# Designing a minibinder against ZapA

The target is the cell division protein ZapA, from Gammaproteobacteria.

Target sequence: MAETSTLTVSIMDREFRVNCPESEQQHLRDSAASLDERMREIRETGRVIGVDRIAIMAALNLASELLSTEGTSDEVADTINQSISRMQSKIEQSLNETEELDF

Starting binder: SDDEFVFNFNKPPYRAGERLAEALLAGDEDGATSVLLDAIREEGFSAAELILMLLAALRQFPVLARRRRRRRRSS

A model of the two together, with the target as the first chain:
């Protein structure tokens, strides 16, 4: 039987309580640490404003790395990077439009 | 406040994160973009909910990639 418990992770100085199986807790800690590290790096650039935007960009950067690591050819890796870059641009543009429409 | 968020596998941010990971793993750029935009615009996820969604998505990557097929690259 999978035992579950509440794990606390910290992302951008904010604590999140996550209820997950004990067997997955270390993976969740590692994922949270990676996301936090990448978000802080993006925040440091000053190019992306807002925690939500920073989180999305960080997560997409990580996804690109994970998709490009195992057994991918140079052509496939390049295609993945280009696709992720297009997604980041579309999302950034859309979020900027939404923010402007709110005021 | 924000310290009362409990993330579990039946909540909308987790399910959205799963859809995001599936789309990215399948190379479905439009699908992944739609999941992210819907989370913000249609579902109205707060920043905390987005972070949880993205965490759920990232969790799927190492596990899915490794468990889907056993491949050795180090030898």

Every structure and binding effect here is a computational prediction, and nothing has been measured experimentally.

Trial 1. The binder with L25→Y and L55→H is predicted to bind far less favorably than the starting design. Its L55, in helix 3, nestles against the target's L28, S31 and A32, whereas histidine rests on H27 and L28. A polar ring probably suits that largely nonpolar patch poorly. The other swap, in helix 1, gives up only a glancing contact with the target's L67.

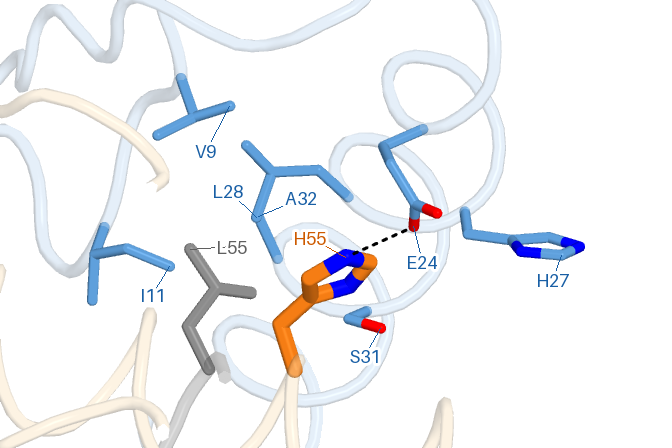
L55→H near the target's H27, L28, S31 and A32, with the old side chain gray, the new one orange and target residues blue. Dashes in these pictures mark polar contacts in a single prediction; the description keeps to bonds found in a majority of the models.

Trial 2. When F9→V and L36→M are introduced, the predicted complex is weaker. The binder's loop residue F9 lies against the target's C20 and P21, and the smaller valine finds no lasting contact. In helix 2, methionine keeps the target's I56 and I91 but lets go of L60. Either loss of packing could be responsible.

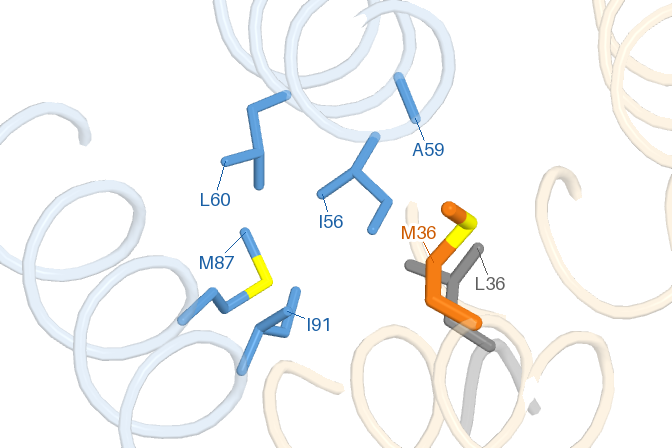
L36→M with the target's I56, L60 and I91.

Trial 3. The binder bearing I40→M, A48→E and P62→H is expected to engage the target less tightly. Yet all three gain contacts: methionine adds the target's D52 to I56 and L95, glutamate forms a salt bridge with its R14, and histidine settles on its H27. Perhaps the cost lies elsewhere, since the binder's F9 and L58 both lose some packing.

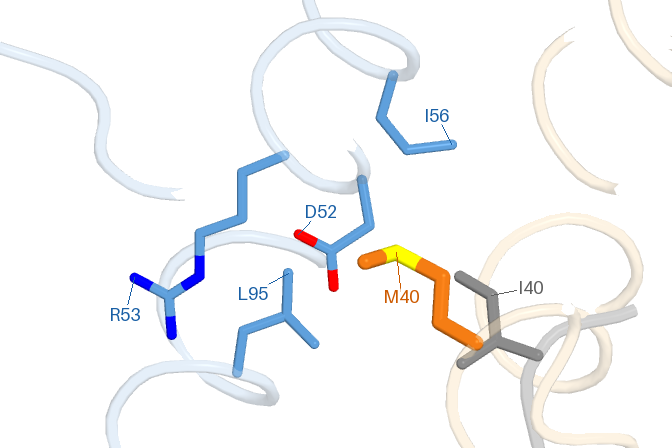
I40→M with the target's D52, I56 and L95.

Trial 4. We set F5→Y, V6→E and L55→H against the best design so far, still the starting one, and computed binding is inferior. Glutamate gives up valine's packing on the target's R17, while tyrosine adds a backbone hydrogen bond to its N19. Histidine hydrogen-bonds to the target's S31 but again misses A32. The whole binder shifts, so blame is hard to assign.

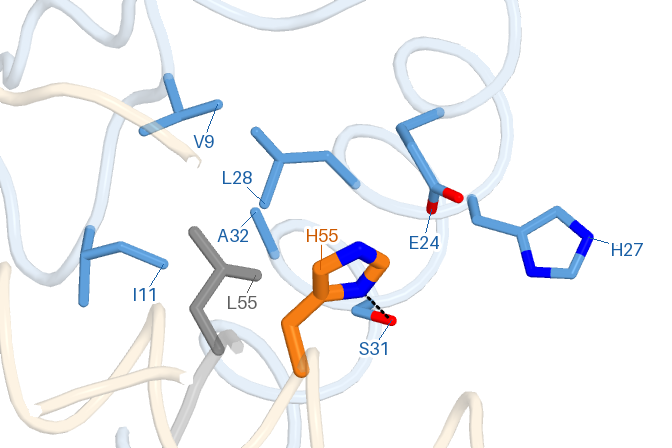
L55→H with the target's H27, L28, S31 and A32.

Trial 5. The variant with L52→F and F61→Y is predicted to bind less favorably than the best design so far. The binder's F61, just past helix 3, sits on the target's A63, L66 and L67, and tyrosine holds none of them steadily. Its hydroxyl may be unwelcome on so greasy a surface. Meanwhile, the new ring at binder position 52 trades the target's F16 for V18.

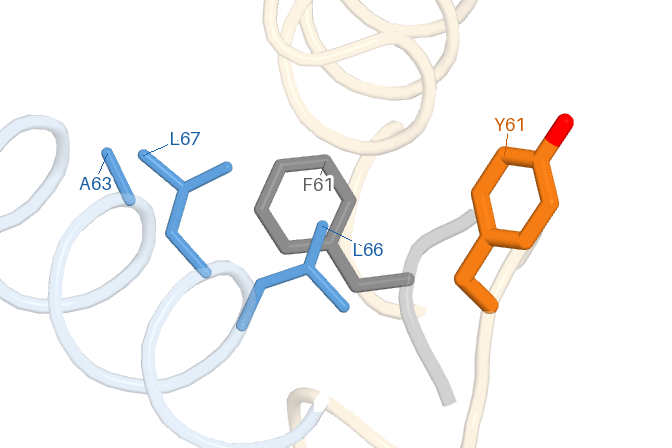
F61→Y with the target's A63, L66 and L67.

Trial 6. With F7→Y and L55→Y, the modelled complex is weaker. The binder's loop loses the backbone hydrogen bonds that join position 7 to the target's strand at R17 and N19. Y55 reaches further than leucine, adding the target's V9 and I11 and a hydrogen bond to the L28 backbone. But the binder moves, possibly to make room for that ring.

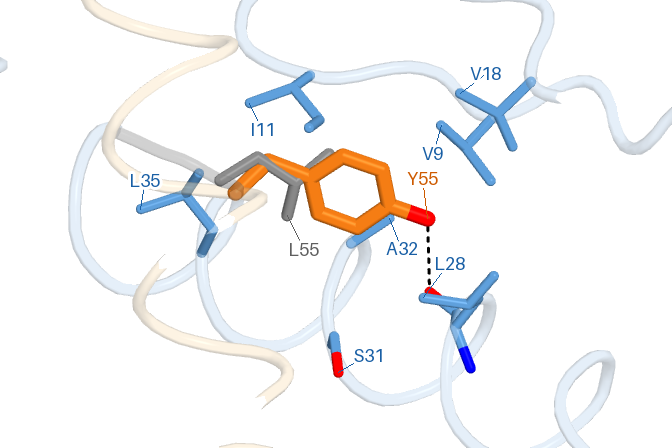
L55→Y with the target's V9, I11, L28, S31 and A32.

Trial 7. The binder bearing L24→V and A48→W is predicted to hold the target less tightly. In helix 1, leucine leans on the target's M87, which the shorter valine only brushes. Tryptophan, in helix 3, makes fuller contact with the target's R14 and F16, but the added surface apparently does not compensate.

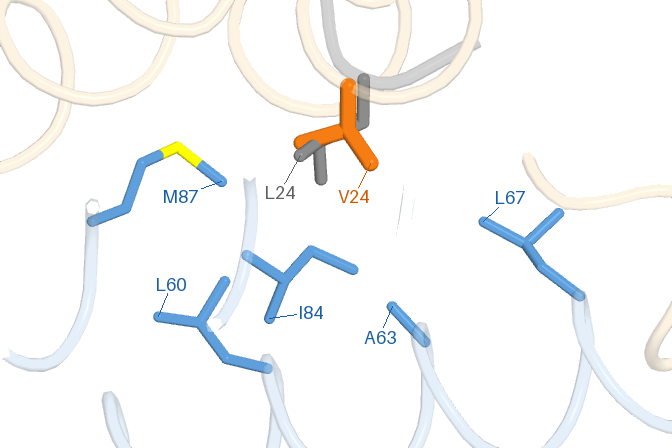
L24→V with the target's L67, I84 and M87.

Trial 8. We compare F5→T and A47→D with the best design so far, and predicted binding is superior. Threonine gives up a backbone hydrogen bond to the target's R17. In helix 3, where alanine had no lasting partner, aspartate forms a salt bridge with the target's R14 and touches V51. The binder also resettles, bringing its L24 onto the target's A63 and its I51 onto M12. Neither swap can claim the gain alone, and we carry both forward.

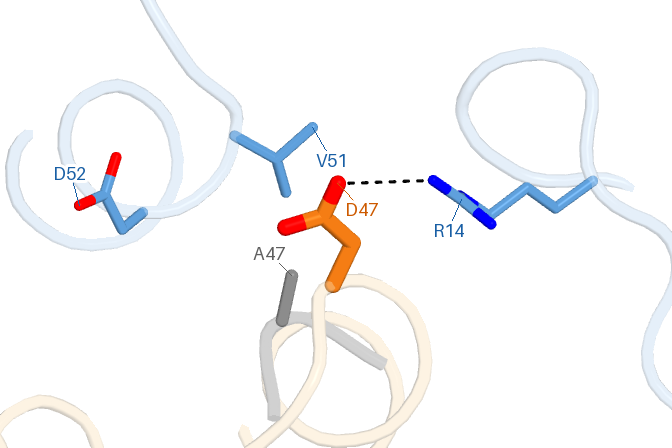
A47→D with the target's R14, V51 and D52.

Trial 9. The A48→D and L52→M variant is computed to bind about as favorably as the best design so far. Both positions still touch the target's F16, and aspartate adds a salt bridge to its R14. The binder's D47 already pairs with that arginine, so a second acid may offer little. We keep neither swap.

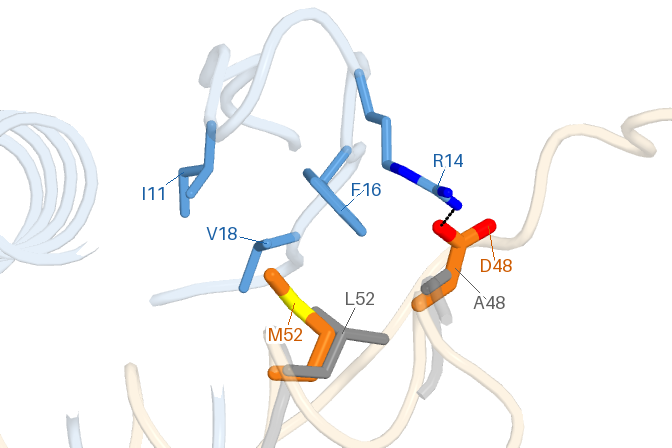
L52→M and A48→D with the target's R14 and F16.

Trial 10. When E29→D and L64→I are introduced, the computed complex is weaker. The binder's E29, in helix 2, hydrogen-bonds to the target's S83 and forms a salt bridge with R86. Aspartate, one carbon shorter, makes neither. In the loop after helix 3, isoleucine keeps the target's L66 but loses E65 and the backbone hydrogen bonds with S34 and R38.

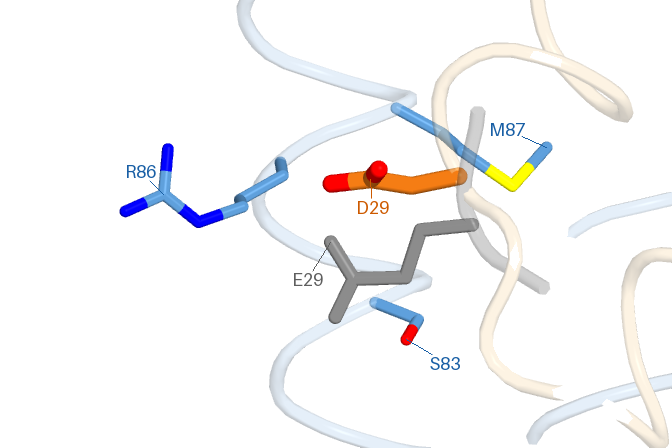
E29→D with the target's S83, R86 and M87.

Trial 11. The binder bearing L55→Y and L64→Y is expected to engage the target far less tightly. Y55 again spreads out, now reaching the target's V18 as well, while Y64 has no lasting contact at all. The binder's R59 also loses its backbone hydrogen bond with the target's H27. Bulk at position 55 may be disturbing its neighbors.

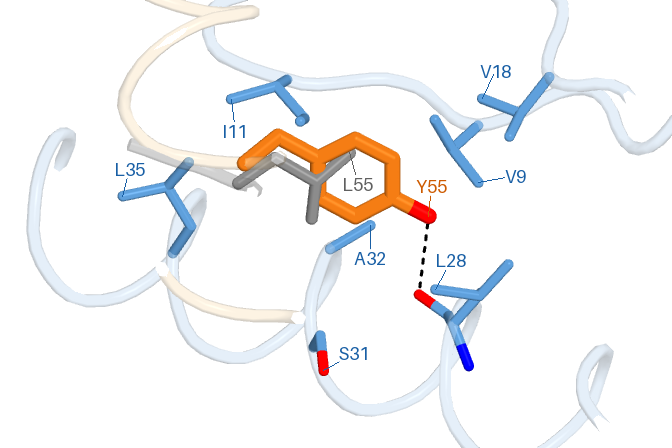
L55→Y with the target's V9, I11, V18, L28, S31 and A32.

Trial 12. Set against the best design so far, L24→M with L52→K gives inferior predicted binding. Methionine keeps the target's A63 and exchanges L66 for L60. Lysine still touches the target's F16, but puts a charge beside a hydrophobic ring and near the positive R14, which may be costly. The binder shifts, and its D47 salt bridge disappears.

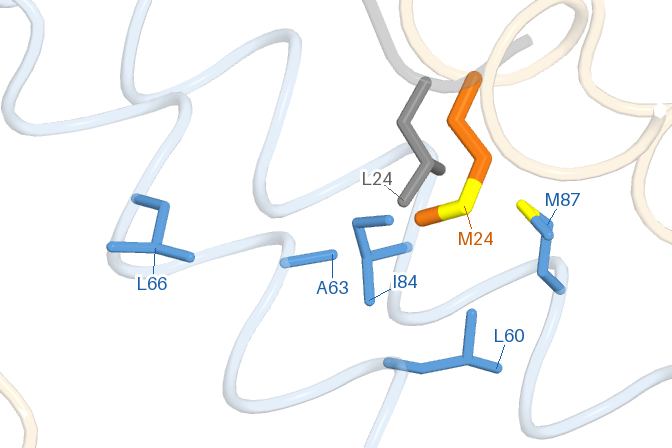
L24→M with the target's L60, A63 and L66.

Trial 13. The D3→A and L64→V variant is predicted to bind less favorably. Binder position 3 has no lasting contact before or after. Valine touches only the target's L62, abandoning leucine's packing and backbone hydrogen bonds. Isoleucine, tyrosine and valine all lose those bonds, which suggests that leucine's shape helps seat this loop.

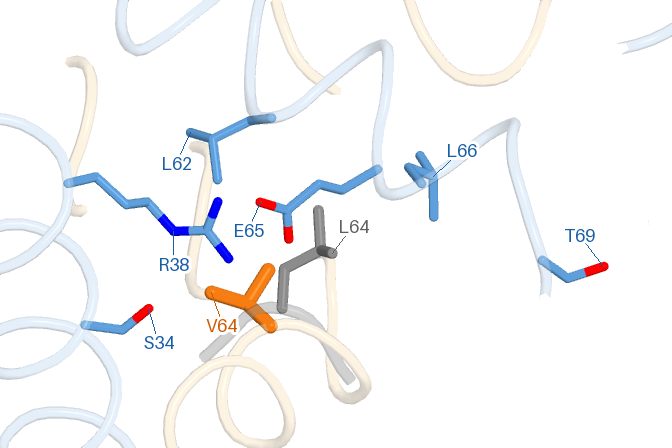
L64→V with the target's S34, R38, L62, E65 and L66.

Trial 14. With L55→F, L58→V and P62→L, the predicted complex is weaker. Phenylalanine adds the target's V9, and the new loop leucine adds its S31 and L66. But valine, in helix 3, no longer reaches the target's S34 or L35, and the binder moves. Even without a polar group, a ring at position 55 comes with a loss, though it has company here too.

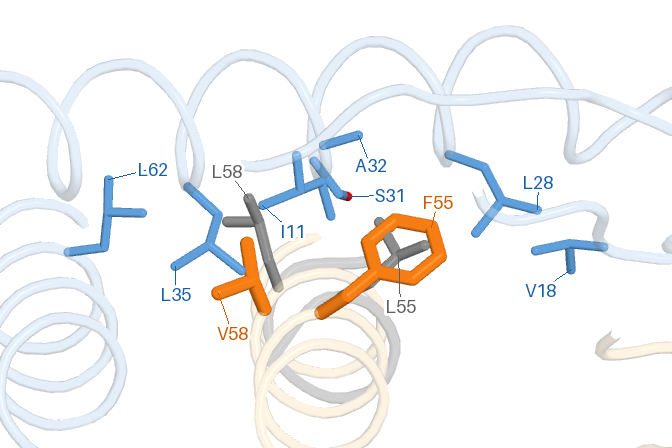
L55→F and L58→V with the target's L28, S31, A32, L35 and L62.

Trial 15. The binder bearing R41→N, R59→V and R68→A is computed to grip the target less tightly. Its R41 hydrogen-bonds to the target's S94 and T98, its R59 pairs with E24, and its R68 pairs with E41. The shorter replacements lose all of these. Removing R68 also relieves a close approach to the target's positive R38, but that seems too small a return.

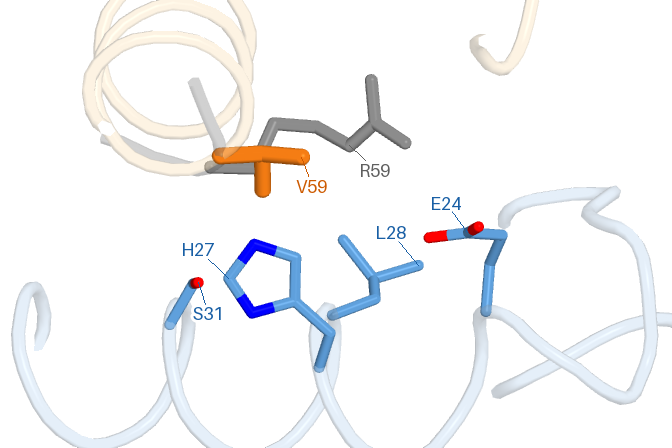
R59→V with the target's E24 and H27.

Trial 16. We set D2→P and L52→M against the best design so far, and modelled binding is superior. Binder position 2 stays clear of the target, and methionine lies on the target's F16 just as leucine does. The one addition is the binder's V6 against the target's R17, also seen in trial 9 without a gain. The contacts therefore leave this result unexplained. Both swaps go forward.

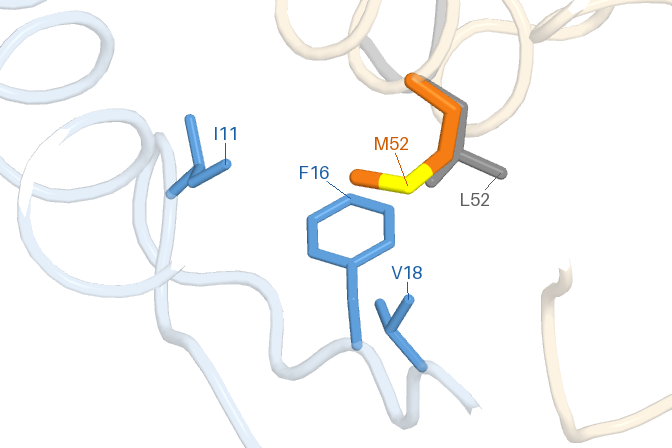
L52→M with the target's I11, F16 and V18.

Trial 17. The K11→S and D47→S variant is expected to bind about as favorably as the best design so far. Binder position 11 has no lasting contact either way. S47 keeps the target's V51 and replaces the R14 salt bridge with a hydrogen bond to D52, so that bridge looks dispensable. Neither swap is kept.

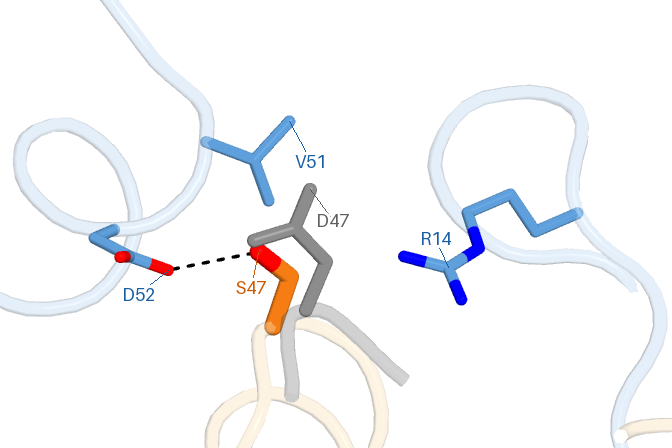
D47→S with the target's R14, V51 and D52.

Trial 18. When F7→Y, L36→I and A65→R are introduced, the predicted complex is tighter. Unlike in trial 6, Y7 keeps its backbone hydrogen bonds to the target's R17 and N19, and it adds V18. Isoleucine gives up the target's A59 but gathers I56 and L60 alongside I91. Arginine drops alanine's contact with the target's S31, and the binder's D47 loses its salt bridge. Improved hydrophobic packing is a plausible explanation, and all three go forward together.

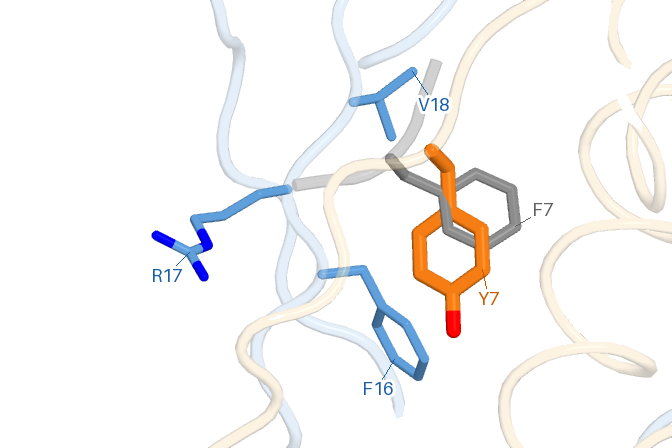
F7→Y with the target's F16, R17 and V18.

Trial 19. The binder bearing T5→F and L37→I is expected to engage the target less tightly. The restored phenylalanine lies on the target's F16, and isoleucine keeps the target's I91 and S94 beside helix 2. Neither site shows an obvious defect, but the binder's V6 slips off the target's R17 and its F9 off L28, so the loop may sit less well.

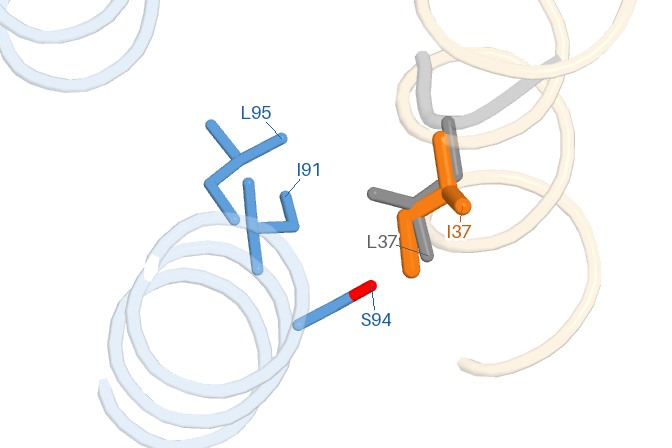
L37→I with the target's I91, S94 and L95.

The best design overall comes from trial 18. It carries D2→P, F5→T, F7→Y, L36→I, A47→D, L52→M and A65→R, and is predicted to bind far better than the start, with a confidently modelled interface.

Final binder: SPDETVYNFNKPPYRAGERLAEALLAGDEDGATSVILDAIREEGFSDAELIMMLLAALRQFPVLRRRRRRRRRSS

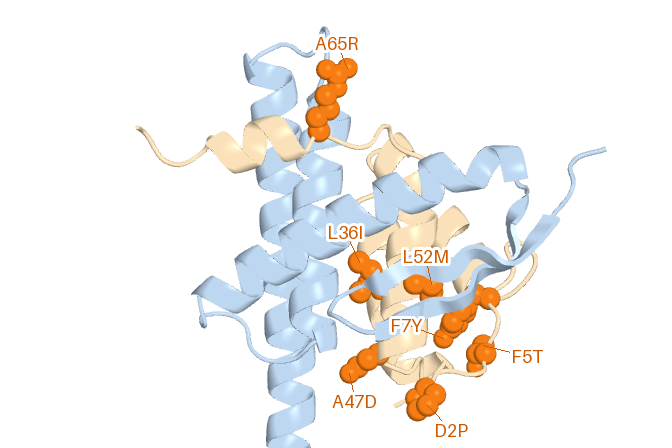
The final complex, with the target pale blue, the binder pale orange and side chains that differ from the start as orange spheres.

So what does ZapA want? Swaps always come in groups here, so preferences at single positions are inferences. The predictions favor a hydrophobic core built on binder helix 3: I51 and M52 on the target's F16, L54 on A55, I56 and A59, L55 on L28, S31 and A32, and L58 on L35 and L62. Beside it, the binder's I36, L37 and I40 cover the target's I56, L60, I91 and L95, while its L24 meets M87. Its F61 and L64 lie on the target's L66.

Along the target's strand, the predictions favor backbone pairing from an aromatic residue at binder position 7, flanked by V6 and F9. Around the core they favor long charged side chains, with the binder's E29 reaching the target's R86, R41 reaching S94 and R59 reaching E24. A salt bridge to the target's R14 appears optional.

They argue against rings at binder position 55, lysine at 52, tyrosine at 61, replacing leucine at 64, and shorter side chains at 9, 24, 29 and 58. On this target, a side chain that fits without dislodging its neighbors appears to be worth more than one that simply touches more.